A flat, partly greasy surface poses an awkward chemical problem: a binder has to cover its nonpolar side chains without burying the polar groups around them unpaired. The site here, on a bacterial PilZ domain-containing protein, was mostly strands and loops, with aromatic and aliphatic residues lying among charged ones.

The target: MDMELTEASHERRKHKRYQLSDDILVFNETTFGQIINISQGGLAFRFLISKEIQQDPYFHLGILNSSSGFYLENIPCKTVTSTDSAPIHPTGSTIVRRNGVQFGELSSEQRKKIEDFLAANIDASPPHQETAH

The starting design, a 90-residue minibinder: GPDYKMGPLKLFEADGLVLYMVIFLKGKYAYFVIYKEIKTDDGEYVYNVDVVKADQEKQEIVKTEKKKYEGLMSDDELVELSEKIFLEFP

Computed backbone of the complex, before any changes:
């Protein structure tokens, strides 16, 4: 059975975003965060950082989910949105940052792994945040 | 020893769950020591720990292990324990 969005059950959507369970982590040399959502074209994640740190919008990410056994590194990313919380302590500089990123050019192997990962998660949870185009 | 170590990296969950991660690289492998810090009803602390070995060339997880430790740990204690785990994890 095919589990699609309702009114948005139209299969013309380009990039669906899927709500994911806890424990799906992103990482690289400078970042450790938690995925908020992911699609074939990008993802959103949150992480702790000092508010004064400026980041290169171009970088690579790894994704790790020990529960499902998913692991993929060197995903090229470009930050397209970034929002910061208030400091988590009133006198400190540590904030929660949310980045939305677009993937750069994926290898065919990377694309297939992401597609397979998304297919597994469609069976577990329907998307809540996607809109029709 | 490892070729590279990063961490502990900290992440707050909205539900009060706190995560830490320490990463080690050695050869083609990446080792992730992931701590989920839980405060029990008695006010004590427990860490549920996932240890993950991944083959970076094949891009796959090759081994996992779960561990549990009791008692609040500082950043230095988390690093020290992670190094011990890494050295004992073939």
């Amino acid at each position: 059975m095919d589990m699609e969005l309702t009114e948005a059950s139209h299969e013309r959507r380009k990039h669906k975003r899927y709500q994911l369970s806890d424990d799906i982590l992103v990482f690289n040399e400078t970042t450790f965060g938690q995925i908020i959502n992911i699609s074939q074209g990008g993802l959103a994640f949150r992480f702790l950082i000092s508010k004064e740190i400026q980041q290169d919008p171009y970088f690579h990410l790894g994704i790790l989910n020990s529960s499902s056994g998913f692991y993929l590194e060197n995903i090229p990313c470009k930050t397209v949105t970034s929002t910061d919380s208030a400091p988590i302590h009133p006198t400190g500089s540590t904030i929660v940052r949310r980045n939305g990123v677009q993937f750069g050019e994926l290898s065919s192997e990377q694309r297939k792994k992401i597609e397979d990962f998304l297919a597994a998660n469609i069976d577990a949870s329907p998307p809540h945040q996607e809109t029709a185009h | 020893g490892p070729d590279y170590k990063m961490g502990p990296l900290k992440l707050f969950e909205a539900d009060g769950l706190v995560l830490y991660m320490v990463i080690f690289l050695k050869g083609k492998y990446a080792y992730f020591v992931i701590y989920k810090e839980i405060k029990t009803d008695d006010g004590e602390y427990v860490y549920n720990v996932d240890v993950v070995k991944a083959d970076q060339e094949k891009q796959e997880i090759v081994k996992t292990e779960k561990k549990k430790y009791e008692g609040l740990m500082s950043d230095d204690e988390l690093v020290e324990l992670s190094e011990k785990i890494f050295l004992e994890f073939p």

Every structure and effect on binding below came from a prediction model, not a laboratory test. A script chose the mutations, all in the binder, and each mutant was built on and compared with the baseline, the best design so far.

## Mutant 1: Ala54Trp

Ala54, on the binder's fourth strand, rested against target Tyr71. The predicted call for Ala54Trp was greatly reduced binding. No reliable pose emerged, perhaps because an indole could not fit where a methyl group had sat.

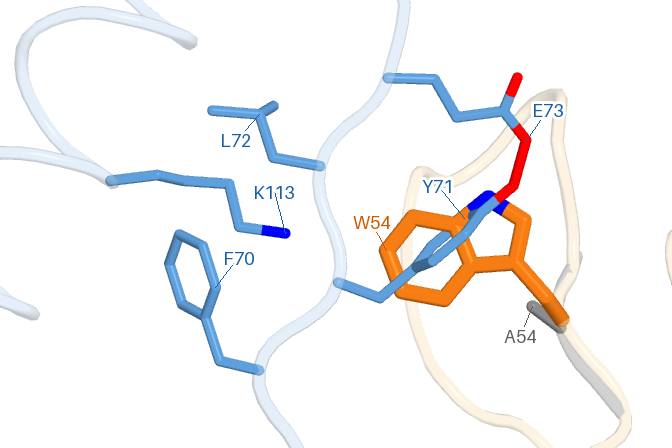
Ala54Trp overlaid on the earlier pose near target Tyr71, Leu72 and Glu73, with the old side chain gray, the new one orange and target residues blue. The close-ups each come from a single predicted structure, whose polar contacts are dashed; a bond that most other predictions lack is treated as absent in the text.

## Mutant 2: Met21Ile/Val52Phe

Met21, on strand 2, lay against target Phe32, while Val52, on strand 4, grazed target Leu64 and Ser66. The pair hurt predicted binding. Ile21 kept its contact and Phe52 pressed on both its neighbors, but binder Asp50 lost its hydrogen bond to target Ser66. The ring may have crowded that bond, though either mutation could have been responsible.

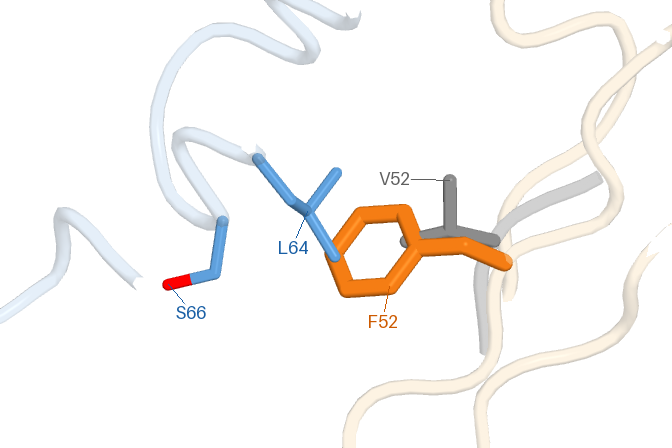
Val52Phe beside target Leu64 and Ser66.

## Mutant 3: Ile34Asp

Ile34, on strand 3, leaned on target Leu25. All told, Ile34Asp was predicted to bind more weakly. Asp34 only brushed target Leu25 and Leu64, and leucines probably offered its charge nothing in exchange for lost water.

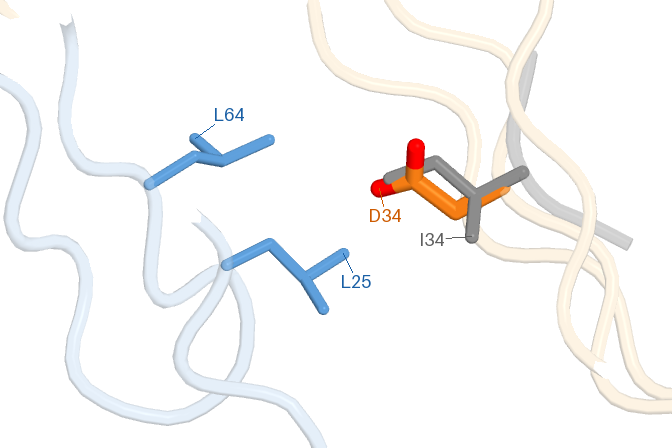
Ile34Asp near target Leu25 and Leu64.

## Mutant 4: Tyr69Phe

Tyr69, on strand 5, had no consistent contact with the target. Predicted affinity was higher with Tyr69Phe, which became the baseline. Phe69 made no lasting contact either, so the interface did not explain the gain.

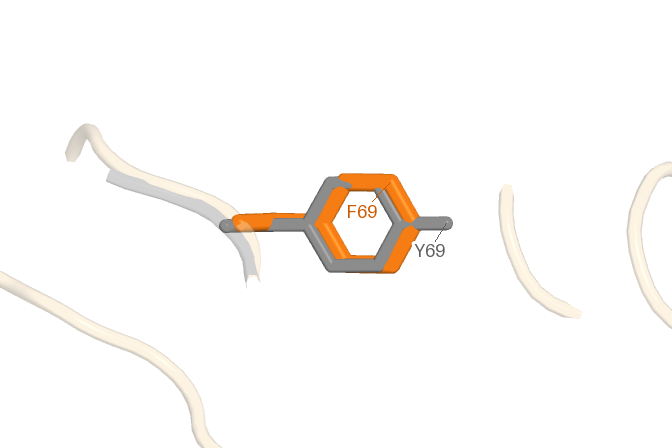
Tyr69Phe, with no target residue close enough to draw.

## Mutant 5: Asp55Met

Asp55, on strand 4, only skimmed target Tyr71. For Asp55Met, the prediction was a steep drop in binding. Met55 skimmed the same ring, leaving the cause unclear.

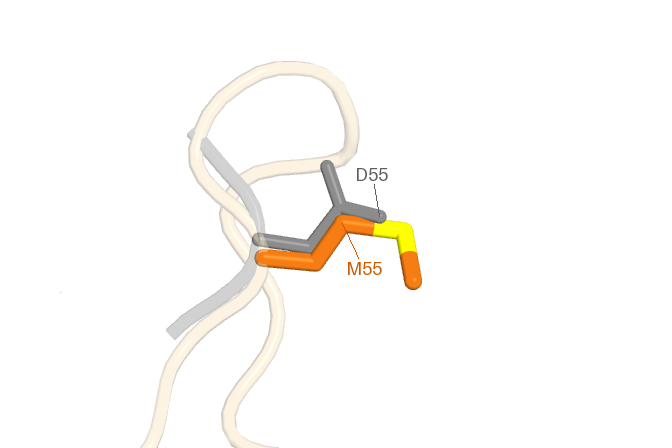
Asp55Met, with no target residue in drawing range.

## Mutant 6: Met6Gln/Ala54Gly

Met6, in a loop, touched target Asn28 and Glu29, and Ala54 sat on target Tyr71. Together, the mutations neither helped nor hurt modelled binding appreciably. Gln6 hydrogen-bonded to the backbone of both its neighbors, while Gly54 hardly reached the tyrosine and binder Gln59 stopped packing against it. Gains and losses may have cancelled.

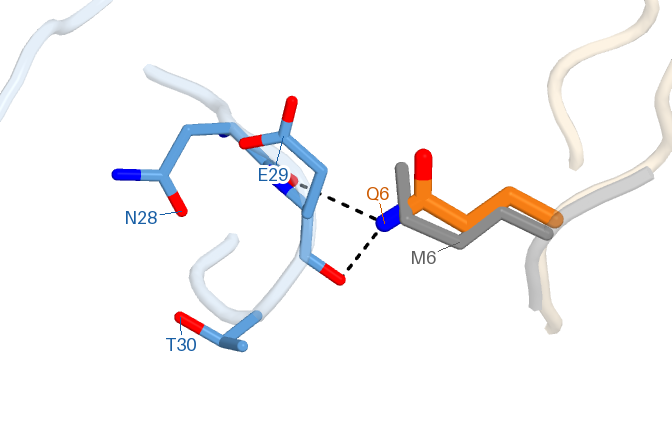
Met6Gln beside target Asn28, Glu29 and Thr30.

## Mutant 7: Tyr20Phe/Glu80Lys

Tyr20, on strand 2, grazed target Phe32, and Glu80, in the helix, had no regular partner on the target. Overall, this mutant was expected to bind about as well as the baseline. Both positions stayed peripheral, which likely explained the tolerance. Elsewhere, binder Leu11 gained target Phe47 and binder Met6 lost target Asn28.

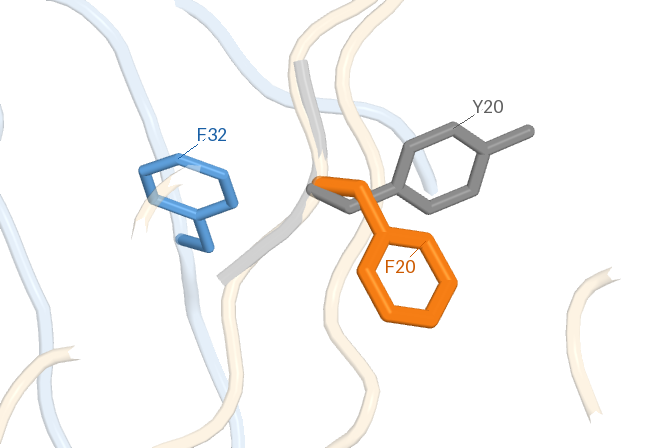
Tyr20Phe near target Phe32.

## Mutant 8: Leu19Gly/Ile34Phe

Leu19, on strand 2, covered target Phe32, and Ile34 met target Leu25. With both changed, computed affinity was far lower. Phe34 reached both target residues, but Gly19 lost contact and binder Met21 came off target Phe27. Glycine removes nonpolar surface and can loosen a strand, although the bulkier Phe34 may have shared the blame.

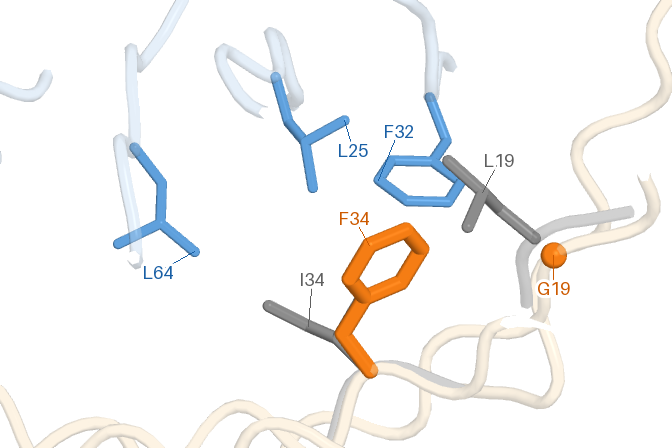
Leu19Gly/Ile34Phe with target Leu25, Phe32 and Leu64.

## Mutant 9: Phe12Ser

Phe12, on strand 1, rested on target Leu48. The predicted call for Phe12Ser was little change. Ser12 still touched that leucine, suggesting that the ring added little in this pose.

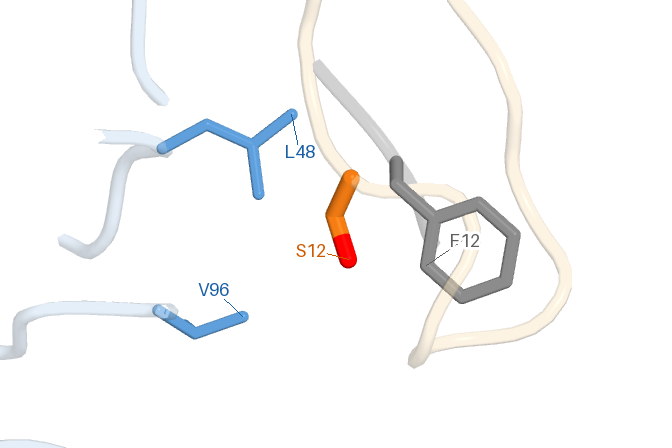
Phe12Ser near target Leu48 and Val96.

## Mutant 10: Ile61Tyr

Ile61, on strand 5, nestled among target Leu64, Gly69 and Tyr71. The mutation badly hurt predicted binding. Tyr61 kept only the glycine, binder Glu13 lost a hydrogen bond to target Gln34, and binder Asp50 came close to the like-charged target Asp23. The long phenol probably did not fit, disturbing the wider interface.

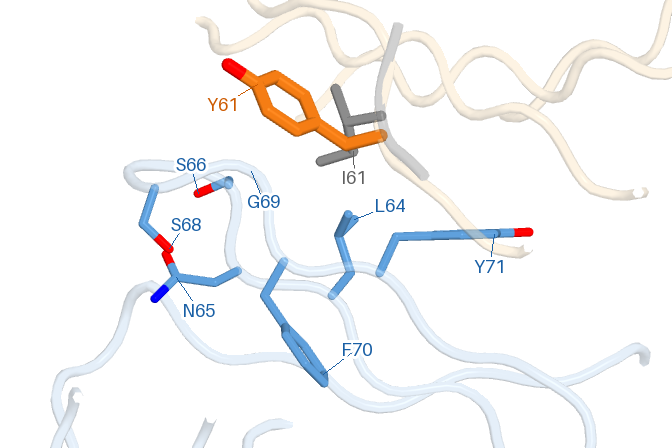
Ile61Tyr with target Leu64, Ser66, Gly69 and Tyr71.

## Mutant 11: Leu9Phe/Gln56Arg

Both positions lay in loops, Leu9 touching target Phe32 and Gln56 hydrogen-bonding to target Glu73. All told, the mutant was predicted to bind more strongly, and it became the baseline. Phe9 spread across target Glu29, Thr30, Thr31 and Phe32, while Arg56 formed a salt bridge with target Glu73. Broader coverage and charge pairing were both plausible causes, but neither was tested alone.

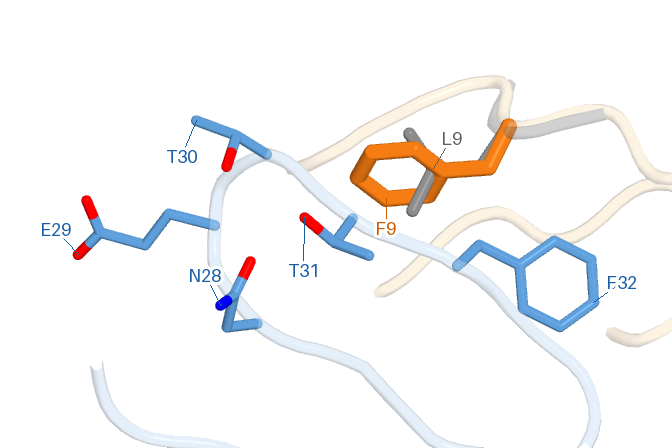
Leu9Phe beside target Asn28 through Phe32, with the old binder overlaid on the new pose.

## Mutant 12: Lys10Phe/Ile23Arg

Lys10, on strand 1, lay against target Leu48, and Ile23, on strand 2, against target Phe27. Modelled affinity rose, and both mutations were carried forward.

The pose shifted. Phe10 settled on target Thr30, Thr31 and Phe32, while Arg23 only brushed target Phe27, Asn28 and Glu29. Binder Phe9 and Leu11 left target Phe32, with Leu11 moving to target Leu48, and binder Phe12 picked up target Phe32 and Gly33. The gain may have come from this reseating of strand 1 more than from either side chain.

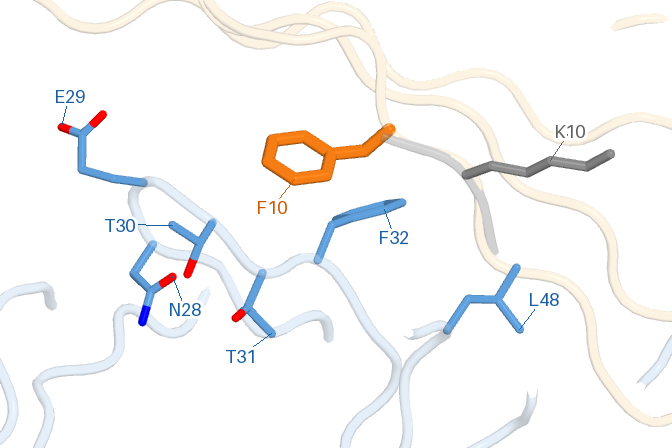
Lys10Phe with target Asn28 through Phe32 and Leu48.

## Mutant 13: Leu17Ile

Leu17, on strand 2, just reached target Gln34. The prediction for Leu17Ile was essentially unchanged binding. Ile17 grazed target Gln34 and Arg46, and such light contact probably could not distinguish two similar side chains.

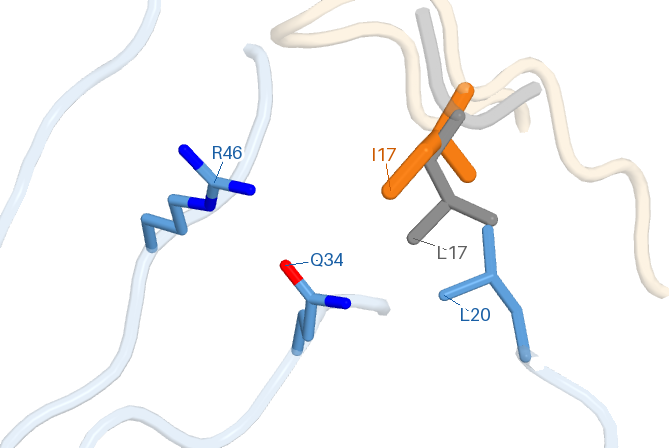
Leu17Ile near target Leu20, Gln34 and Arg46.

## Mutant 14: Phe10Gly/Leu11Gln

On strand 1, Phe10 covered target Thr30, Thr31 and Phe32, and Leu11 met target Leu48. Replacing both made little difference to computed binding. Gly10 and Gln11 kept only glancing contacts, so that packing appeared dispensable. This argued against crediting the Phe10 ring itself for the earlier gain.

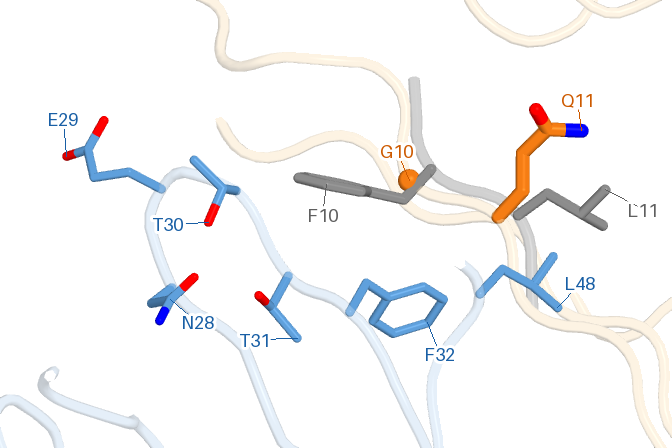
Phe10Gly/Leu11Gln with target Asn28 through Phe32 and Leu48.

## Mutant 15: Phe12Gly

Phe12 now touched target Phe32, Gly33, Gln34, Arg46 and Phe47. On balance, Phe12Gly was predicted to bind more weakly. Gly12 merely grazed target Leu48, and binder Phe10 slid onto that leucine as binder Phe9 took over target Thr30 and Phe32. Serine had been tolerated here before the pose shifted, so either the ring had become more important or glycine made the strand too flexible.

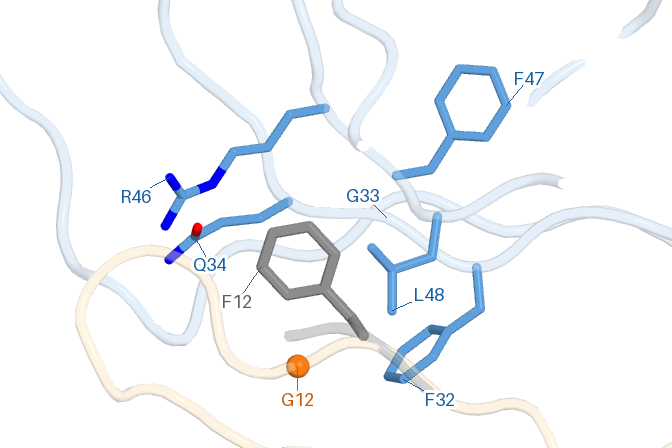
Phe12Gly with target Phe32, Gly33, Gln34, Arg46, Phe47 and Leu48.

## Mutant 16: Lys58Tyr

Lys58 sat in a loop without lasting target contact. Expected affinity stayed about the same with Lys58Tyr. Tyr58 found no partner either, which probably explained the indifference.

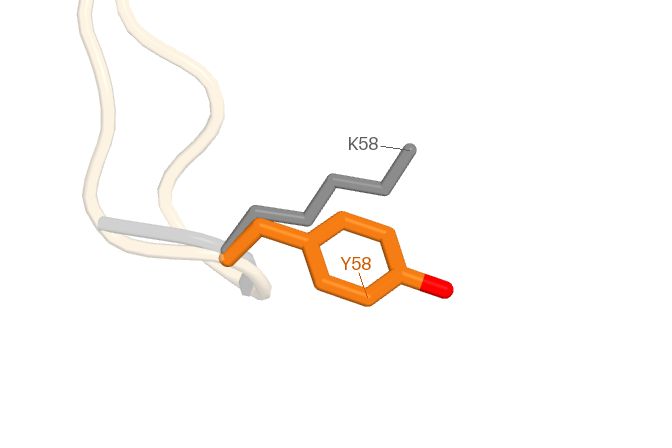
Lys58Tyr, with the old binder overlaid on the new pose and no target residue close enough to draw.

## Mutant 17: Glu13Ile/Glu60Tyr

Glu13, on strand 1, brushed target Leu48, Ile88 and Val96, while Glu60, on strand 5, skimmed target Tyr71. The predicted call was roughly unchanged binding. Ile13 settled against target Leu48 and Tyr60 stayed marginal, while binder Gln59 stopped packing against target Glu73, possibly offsetting any benefit.

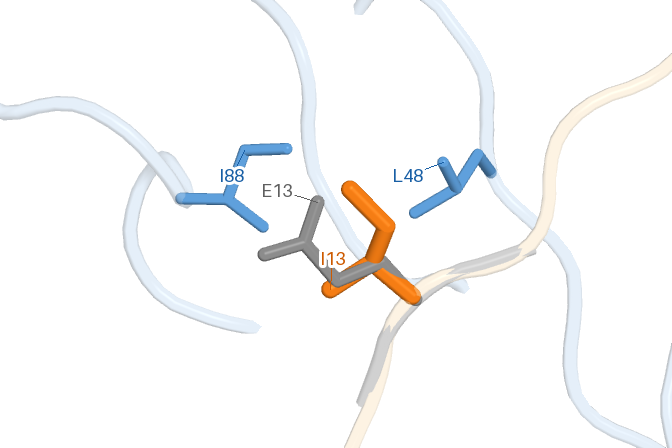
Glu13Ile beside target Leu48 and Ile88.

## What the predictions favored

The best design was mutant 12, carrying Leu9Phe/Lys10Phe/Ile23Arg/Gln56Arg/Tyr69Phe. It had a confidently modelled interface and was predicted to bind far better than the start.

Its sequence: GPDYKMGPFFLFEADGLVLYMVRFLKGKYAYFVIYKEIKTDDGEYVYNVDVVKADREKQEIVKTEKKKFEGLMSDDELVELSEKIFLEFP

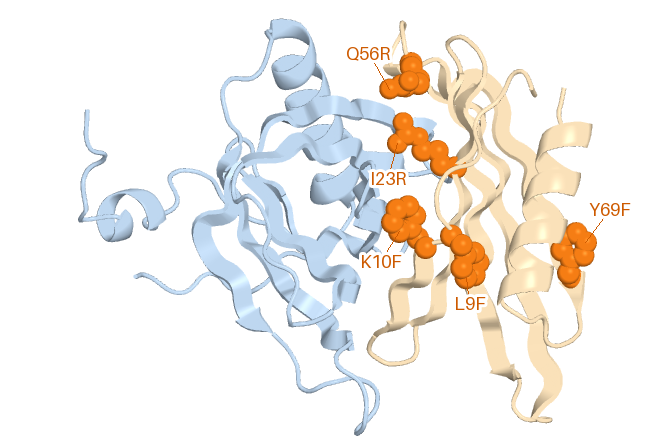
The final complex, with the target pale blue, the binder pale orange and side chains that differ from the start as orange spheres.

The predictions favored nonpolar cover for two patches. Target Phe32 was met by binder Phe10, Phe12, Leu19 and Met21, although Phe10 appeared replaceable. Target Leu25, Phe27, Leu64 and Tyr71 were covered between them by binder Phe32, Ile34, Ala54 and Ile61. Here the fit seemed tight, favoring a small side chain at 54 and branched aliphatic ones at 34 and 61.

Around these patches, the best model paired polar groups. Binder Arg56 and Gln59 engaged target Glu73, binder Asp15 formed a salt bridge with target Arg46, and binder Asp50 hydrogen-bonded to target Ser66, though none of these was tested alone. For reasons the contacts left open, the predictions also preferred phenylalanine to tyrosine at binder position 69 and aspartate to methionine at 55.

They weighed against large aromatics at binder positions 54 and 61, a negative charge at 34, and glycine at 12 in the final pose. Glycine at 19 and phenylalanine at 34 or 52 were also suspect, but each was tried only alongside another mutation.